Side-chain recognition in a designed nanobody complex

The target was the saccharopine dehydrogenase NADP binding domain-containing protein from Peronosporaceae.

Target sequence: MPSTRNVTDKRFDVVVYGATGFTGSLVARYVAAESESAVGNPSAIKWALAARSATKLTQVKEQLKTELPEVDPALIDAIPVVVADSSNEESLVQMVQQTKVVVSLVGPYKLYGELLIKACAENGGALL

Starting nanobody, numbered sequentially rather than by an antibody scheme: EVQLVESGGGLVQAGGSLRLSCVASGIDIELVGMAWYRQPPGNERDWVATIGSSATSYADSVKGRFTVSRDNAKNTLYLQMNSLEPEDTATYYCWDFAYHIWGQGTLVTVSS

Backbone model:
Amino acid sequence: MPSTRNVTDKRFDVVVYGATGFTGSLVARYVAAESESAVGNPSAIKWALAARSATKLTQVKEQLKTELPEVDPALIDAIPVVVADSSNEESLVQMVQQTKVVVSLVGPYKLYGELLIKACAENGGALL
Amino acid sequence: EVQLVESGGGLVQAGGSLRLSCVASGIDIELVGMAWYRQPPGNERDWVATIGSSATSYADSVKGRFTVSRDNAKNTLYLQMNSLEPEDTATYYCWDFAYHIWGQGTLVTVSS
């Protein structure tokens, strides 16, 4: 029977906003390991990378391919992405609505994080 | 509702070709990484191919014979399988990296 998913579940478990090479590398390695173990694991973590623009997300993925030559570049390309700008509250709300947890590496929070904190508080997202 | 539906399987002689389709609904395959897996009779599901935004990759056993592609206008993922061997006999599934779902599968049988 075809597999379907109830869309009232949030699409992602964790969205990493402002990914560094280290945090992005953890996601890339996780995705690579999961694809080798076969799909259908309900405990598998659904990740996405978020940044202020599609251009920035492309740059992050290309950097990850360079930093992680042992990881299949097609797997890095396959990591889901979300565009969200810390100065655009609507984009932050849409990001938070898609995930259970946001991990934000965009700093400093005092200057740029207030809209994200508000979006998480108002839309049931955990912020780390 | 997100759904993936595989089709195009069938019986083919060794050396033959088939093209499998995976029609997606509720998800935009242009924005999501996709993959093909297969499950040989009595065995675990094995990875076949992955397609991301710009890169593709293949299991060593299918390199040069299989090609993954997509038609974004039809929201459909394809697997072109050439030079089929009896060892390619399996149920083929597509998979998405966003929702972690797959379809019902489509059976490919390659006779010697």
């Amino acid at each position: 029977m075809p597999s379907t998913r109830n869309v009232t579940d949030k699409r992602f478990d964790v969205v990493v906003y402002g990914a560094t090479g280290f945090t992005g590398s953890l996601v890339a390695r996780y995705v690579a390991a999961e694809s080798e173990s076969a799909v259908g694991n309900p405990s598998a973590i659904k990740w996405a990378l978020a940044a202020r623009s599609a251009t920035k997300l492309t740059q992050v993925k290309e950097q990850l391919k360079t930093e992680l030559p042992e990881v299949d570049p097609a797997l890095i390309d396959a990591i889901p992405v979300v565009v969200a700008d810390s100065s655009n509250e609507e984009s932050l709300v849409q990001m938070v609505q898609q995930t259970k947890v946001v991990v934000s590496l965009v700093g400093p929070y005092k200057l740029y994080g207030e809209l994200l904190i508000k979006a998480c508080a108002e839309n049931g997202g955990a912020l780390l | 509702e997100v759904q993936l539906v595989e089709s195009g399987g069938g019986l083919v002689q060794a050396g033959g070709s088939l093209r499998l389709s995976c029609v997606a609904s509720g998800i935009d395959i242009e924005l999501v990484g996709m993959a093909w897996y297969r499950q040989p009779p009595g065995n675990e599901r094995d990875w076949v191919a992955t397609i991301g935004s710009s890169a593709t990759s293949y299991a060593d056993s299918v390199k040069g014979r299989f090609t993954v592609s997509r038609d974004n206008a039809k929201n459909t993922l394809y697997l072109q399988m050439n030079s089929l061997e009896p060892e390619d006999t399996a149920t083929y599934y597509c998979w998405d990296f966003a929702y972690h779902i797959w379809g019902q599968g489509t059976l490919v049988t390659v006779s010697s």

All structures and effects on binding were computed rather than measured.

1. In the model, changing the binder's H to A at position 100 and I to L at position 101 appeared to compromise binding. In the starting design, which remained the baseline, these CDR3 residues lay against the target, H100 on A44 and K46, and I101 on S3 and R5. The mutant could not be placed reliably, leaving the cause unresolved.

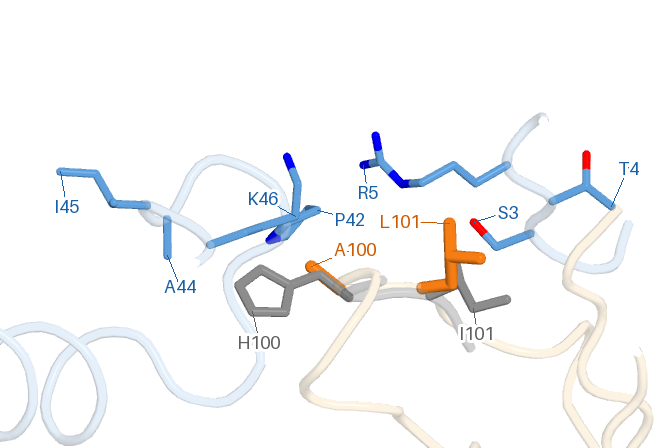
H to A at position 100 and I to L at position 101, with old side chains gray, new ones orange, and target residues including S3, R5, A44 and K46 blue. The close-ups each come from a single predicted structure, whose polar contacts are dashed; the discussion ignores those that don't recur across predictions.

2. Computationally, the binder carrying G to L at position 52 and A to K at position 55 bound far less favorably than the baseline. In CDR2, G52 had grazed target A74, D77 and A78, while A55 had rested on P73 and A74 and made a backbone hydrogen bond to D77. No dependable complex emerged, perhaps because this close approach left little room for long side chains.

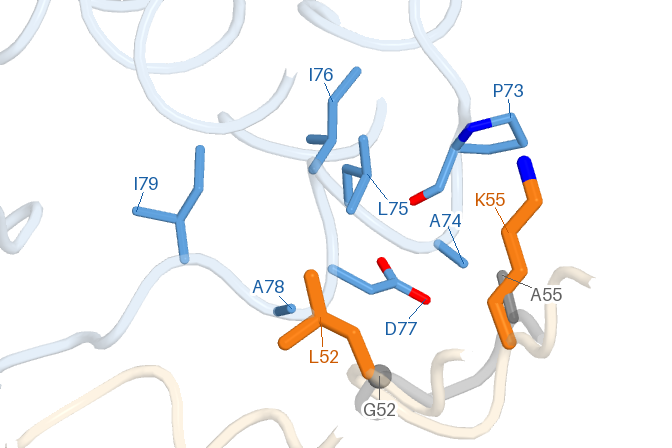
G to L at position 52 and A to K at position 55, overlaid on the baseline pose beside target P73 to I79.

3. The binding prediction for S to N at position 54 with F to W at position 97 was a large loss. Binder S54 had hydrogen-bonded to target D77, and F97 had occupied a nonpolar patch of target V31, L75, A78 and P80. Either larger replacement might have fitted poorly, but the mutant's placement was too uncertain to tell.

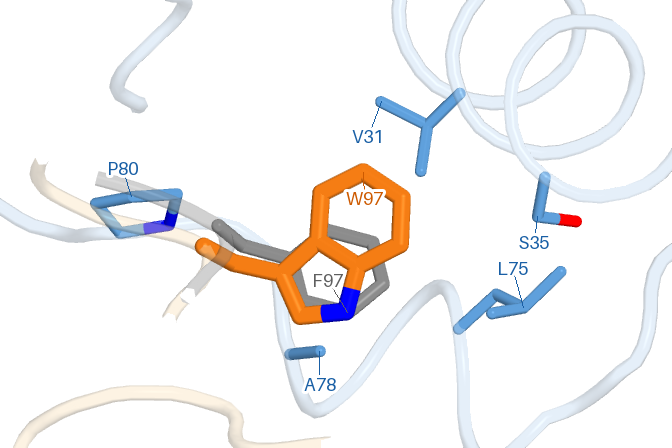
F to W at position 97, with target V31, S35, L75, A78 and P80.

4. With G to L at position 33 and Y to W at position 99 installed, the binder was predicted to be far inferior. G33 in CDR1 had lightly touched target A78, while Y99 in CDR3 had lain against target R5 and R11, with a backbone hydrogen bond to R5. Both changes added bulk, suggesting crowding, although there was no reliable structure to confirm it.

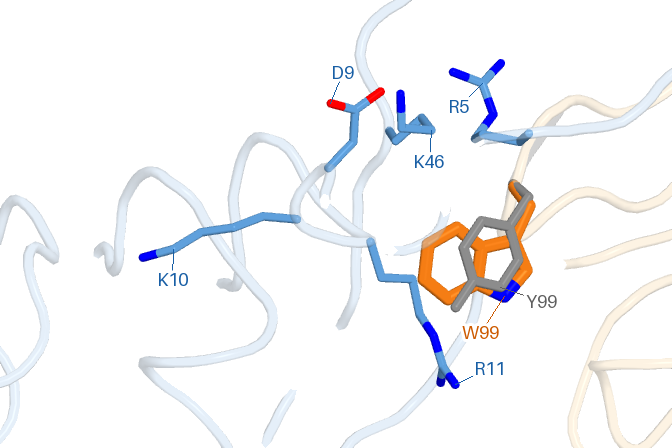
Y to W at position 99, overlaid on the baseline pose near target R5, R11 and K46.

5. For the mutant with H to Y at position 100 and I to P at position 101, binding was expected to be weaker than the baseline's. Y100 exchanged histidine's contacts with target A44 and K46 for packing and a hydrogen bond with R11, while P101 lost the hold on target S3 and R5. The binder shifted, gaining some packing elsewhere but losing the main-chain hydrogen bond between its W102 and target S3. Proline's constrained backbone may have disturbed that neighboring pairing.

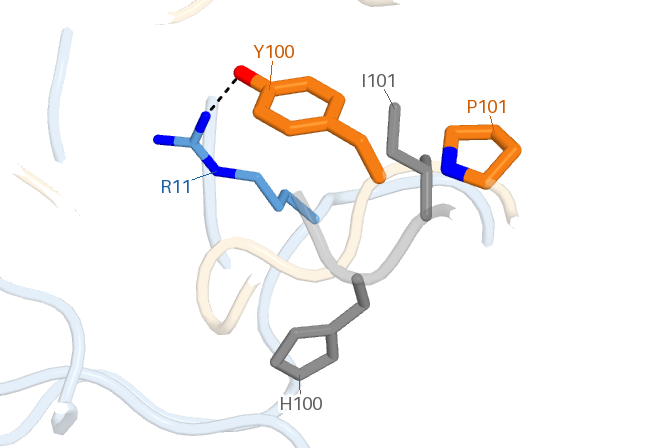
H to Y at position 100 and I to P at position 101 beside target R11, with the old binder overlaid on the new pose.

6. Against this target, the mutant with S to R at position 53 and A to W at position 98 was modelled as a much worse binder than the baseline. S53 had only brushed target D77, and A98 had sat at the edge of target R11, F12, K46 and P80. No convincing arrangement was found, so these light contacts may not have signified room for large residues.

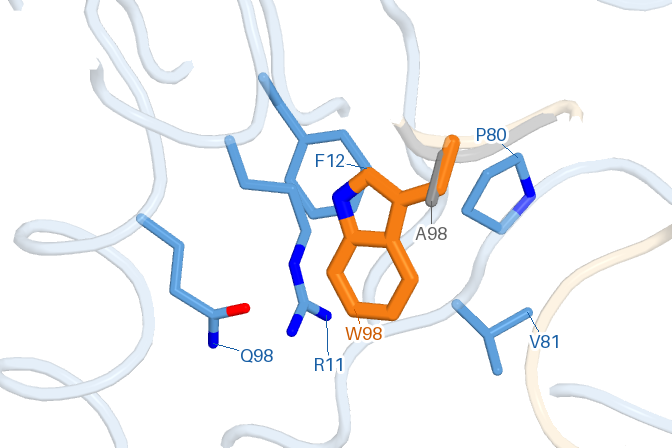
A to W at position 98, overlaid on the baseline pose near target R11, F12 and P80.

7. In the calculation, G to N at position 52 with Y to N at position 99 appeared to compromise binding severely. The changes put a side chain close to target A74, D77 and A78 and removed the ring that had lain against target R5 and R11. New contacts could not be assigned, but the result, like that of mutant 2, was consistent with a need for glycine at binder position 52.

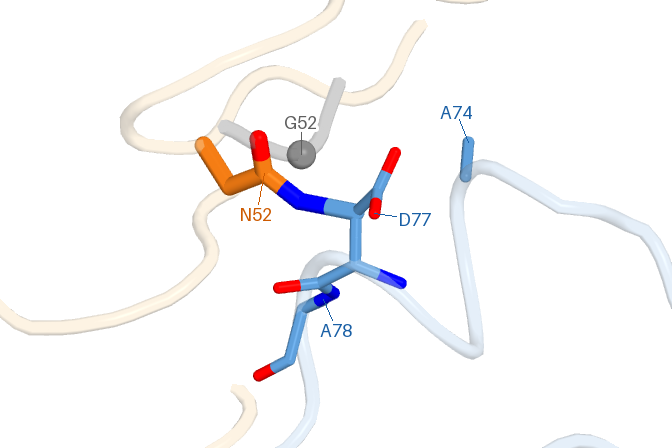
G to N at position 52, with target A74, D77 and A78.

8. Computationally, the binder carrying S to Q at position 53 and T to I at position 56 bound more favorably than the baseline, and replaced it. Q53 turned a glancing contact with target D77 into a backbone hydrogen bond, whereas I56, like the threonine, scarcely met target A74. The binder moved, bringing its W95 onto target A38 and its F97 from target V31 to S35, while giving up some packing on target T4 and R5. The benefit may have come from this reseating as much as from the new bond.

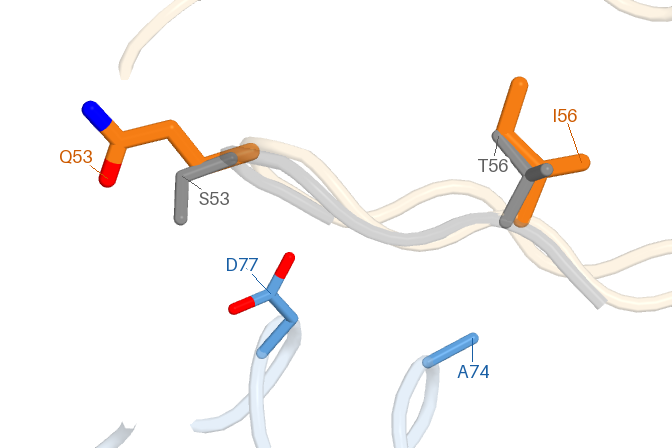
S to Q at position 53 and T to I at position 56, with target A74 and D77.

9. The predicted effect of G to D at position 52 with A to G at position 55 was a large loss of binding. The mutant had no trustworthy placement. Aspartate would have brought bulk and a like charge near target D77, where glycine had fitted. The other change removed the methyl group from a residue that had nestled against target P73, A74 and D77, and may also have loosened the loop.

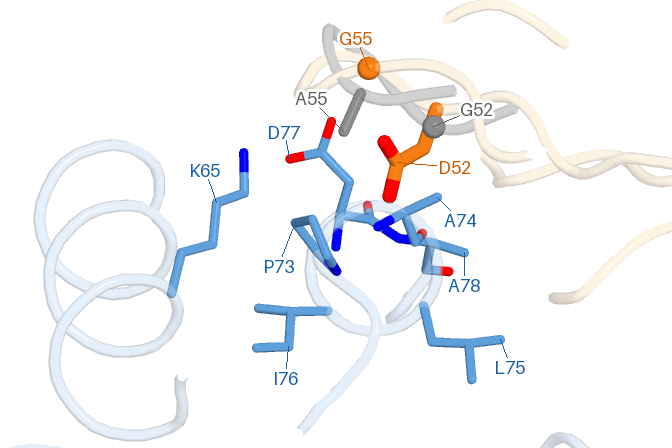
G to D at position 52 and A to G at position 55, overlaid on the baseline pose near target K65 and P73 to A78.

10. With V to D at position 32 and A to S at position 98 installed, the binder was predicted to be superior, and became the baseline. V32 had made no persistent contact, but D32 formed a salt bridge with target R11. S98 stayed small and preserved alanine's packing against target P80. The new charge pair was the likelier source of the gain, although neither change was tested alone.

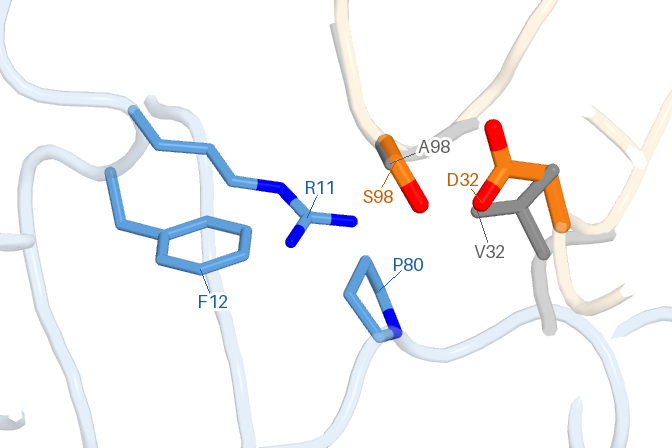
V to D at position 32 and A to S at position 98, with target R11, F12 and P80.

11. For the mutant with F to Y at position 97 and Y to E at position 99, binding was expected to be stronger than the baseline's, and both changes were carried forward. Y97 retained the ring contacts with target S35, L75 and A78. Y99 had offered packing against target R11 and a backbone hydrogen bond to R5, whereas E99 lay against both arginines, formed salt bridges with them and made a backbone hydrogen bond to target K46. Binder E1 and I101 also gained contacts with target T4. A carboxylate plausibly suited this basic patch, though its contribution was not isolated.

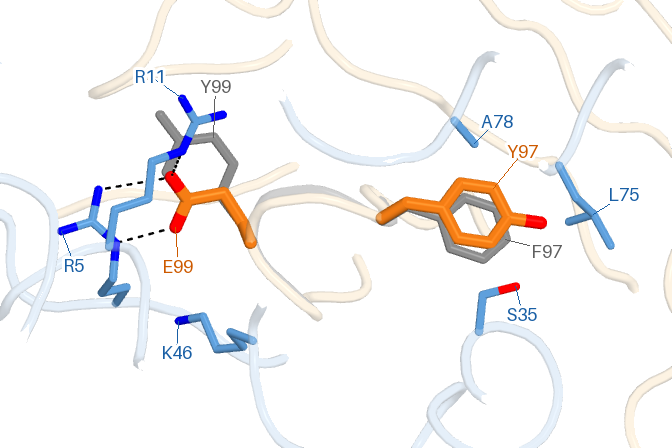
F to Y at position 97 and Y to E at position 99, with target R5, R11, S35, K46, L75 and A78.

12. Against the target, the mutant with E to Y at position 99 and H to R at position 100 was modelled as about as good a binder as the baseline, which was retained. Y99 kept only the packing against target R11, and R100 touched target K46 but no longer rested on A44. New contacts of binder L31 with target A54 and binder Y97 with target V39 may have offset the lost salt bridges, but the contacts did not fully explain the tie.

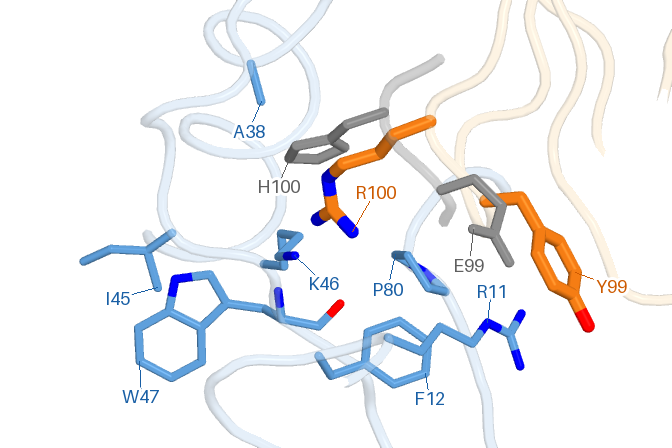
E to Y at position 99 and H to R at position 100, with target residues including R11, F12 and K46.

13. In the model, A to H at position 55 with D to W at position 96 appeared to weaken binding. H55 preserved alanine's contacts and also reached target K65, while neither residue at position 96 steadily engaged the target. Despite small gains elsewhere, binder D32 lost its salt bridge to target R11, and binder E99 lost its packing against R5 and R11. The cost therefore seemed to arise indirectly, at the basic patch.

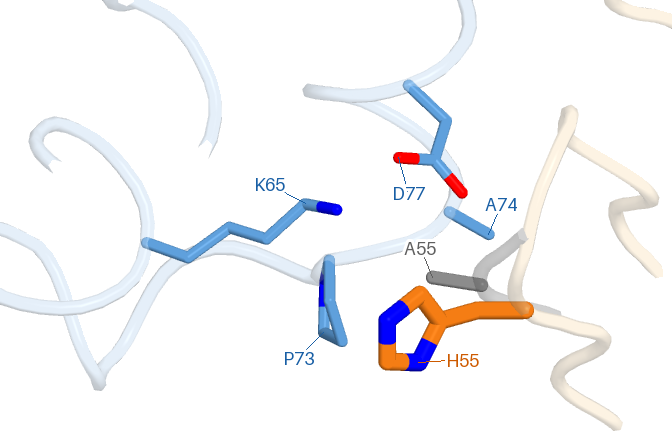
A to H at position 55, with target K65, P73, A74 and D77.

14. Computationally, the binder carrying G to F at position 33 and I to D at position 56 bound much less favorably than the baseline. G33 and I56 had only skimmed target A78 and A74, respectively, and the mutant's binding geometry was unresolved. As in mutant 4, a bulky residue at position 33 may have obstructed the approach, although the added charge could also have contributed.

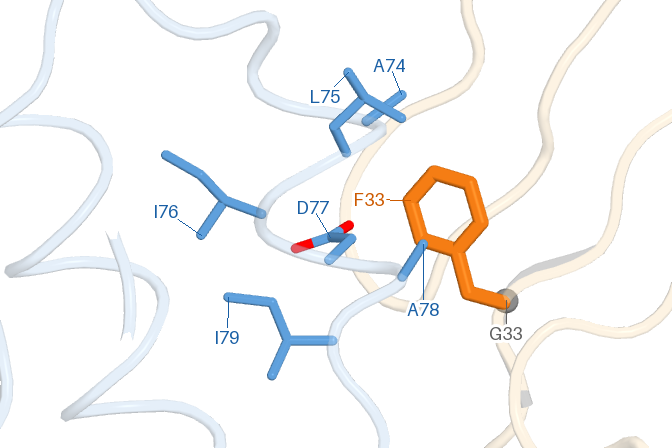
G to F at position 33, overlaid on the baseline pose beside target A74 to I79.

15. The binding prediction for Y to R at position 97 with S to H at position 98 was a large loss. Y97 had covered target S35, L75 and A78, and S98 had fitted against target F12 and P80. No reliable complex was obtained. Arginine probably matched the largely nonpolar surface poorly, and histidine, like tryptophan earlier, may have been too large for position 98.

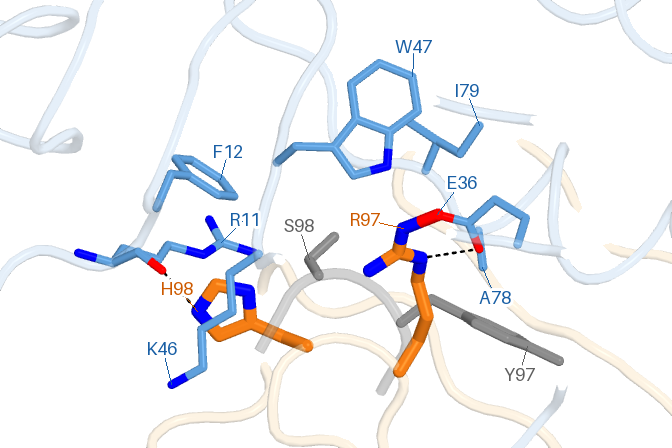
Y to R at position 97 and S to H at position 98, with target residues including R11, F12, E36 and A78.

16. With T to V at position 50 and W to H at position 95 installed, the binder was predicted to be far inferior. V50 kept threonine's contact with target A74 and added L75, but H95 lost tryptophan's packing against target A38 and V39. The salt bridge from binder D32 to target R11 and the hydrogen bond from binder S54 to target K65 also disappeared. The large ring may have helped seat the whole binder, though the two changes were not separated.

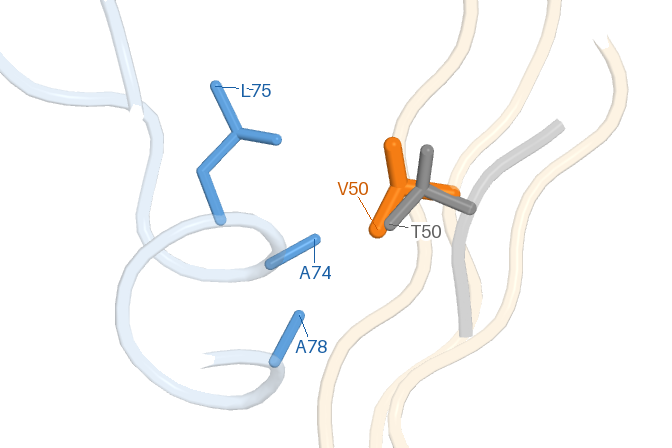
T to V at position 50, with target A74, L75 and A78.

The best design was mutant 11, predicted to bind far better than the starting nanobody. It carried D32, Q53, I56, Y97, S98 and E99.

Final sequence: EVQLVESGGGLVQAGGSLRLSCVASGIDIELDGMAWYRQPPGNERDWVATIGQSAISYADSVKGRFTVSRDNAKNTLYLQMNSLEPEDTATYYCWDYSEHIWGQGTLVTVSS

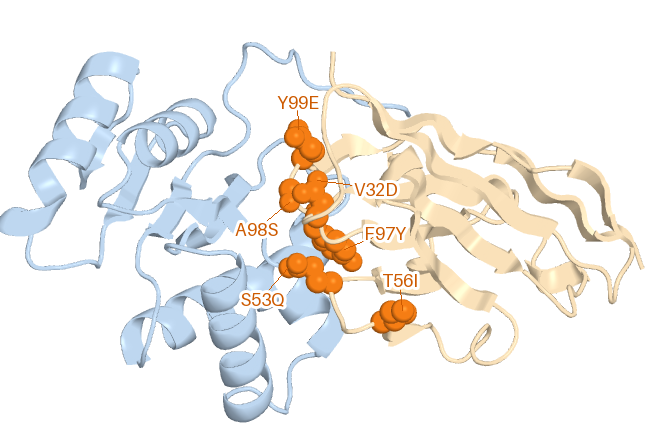
The whole final complex, with the target pale blue, the binder pale orange and side chains that differ from the start as orange spheres.

The predictions favored acidic residues at binder positions 32 and 99, the first facing target R11 and the second both R5 and R11, although Y99 paired with R100 served about equally well. They favored tryptophan at position 95 against target A38 and V39, phenylalanine or tyrosine at 97 against target L75 and A78, and a small residue at 98 beside target P80. In CDR2, binder Q53, S54 and A55 held target D77 largely through backbone hydrogen bonds, and S57 bonded to target D72. The framework also contributed, with binder V2 and W102 pairing with the main chain of target R5 and S3, respectively.

The predictions disfavored replacing the binder's glycines at 33 and 52, placing a large residue at 98, losing the aromatic ring at 97, or exchanging W95 or I101. These preferences were inferred from paired changes, but together they suggested a target best met by small residues where the loops approached closely, aromatic rings on its nonpolar surfaces and negative charge beside its arginines.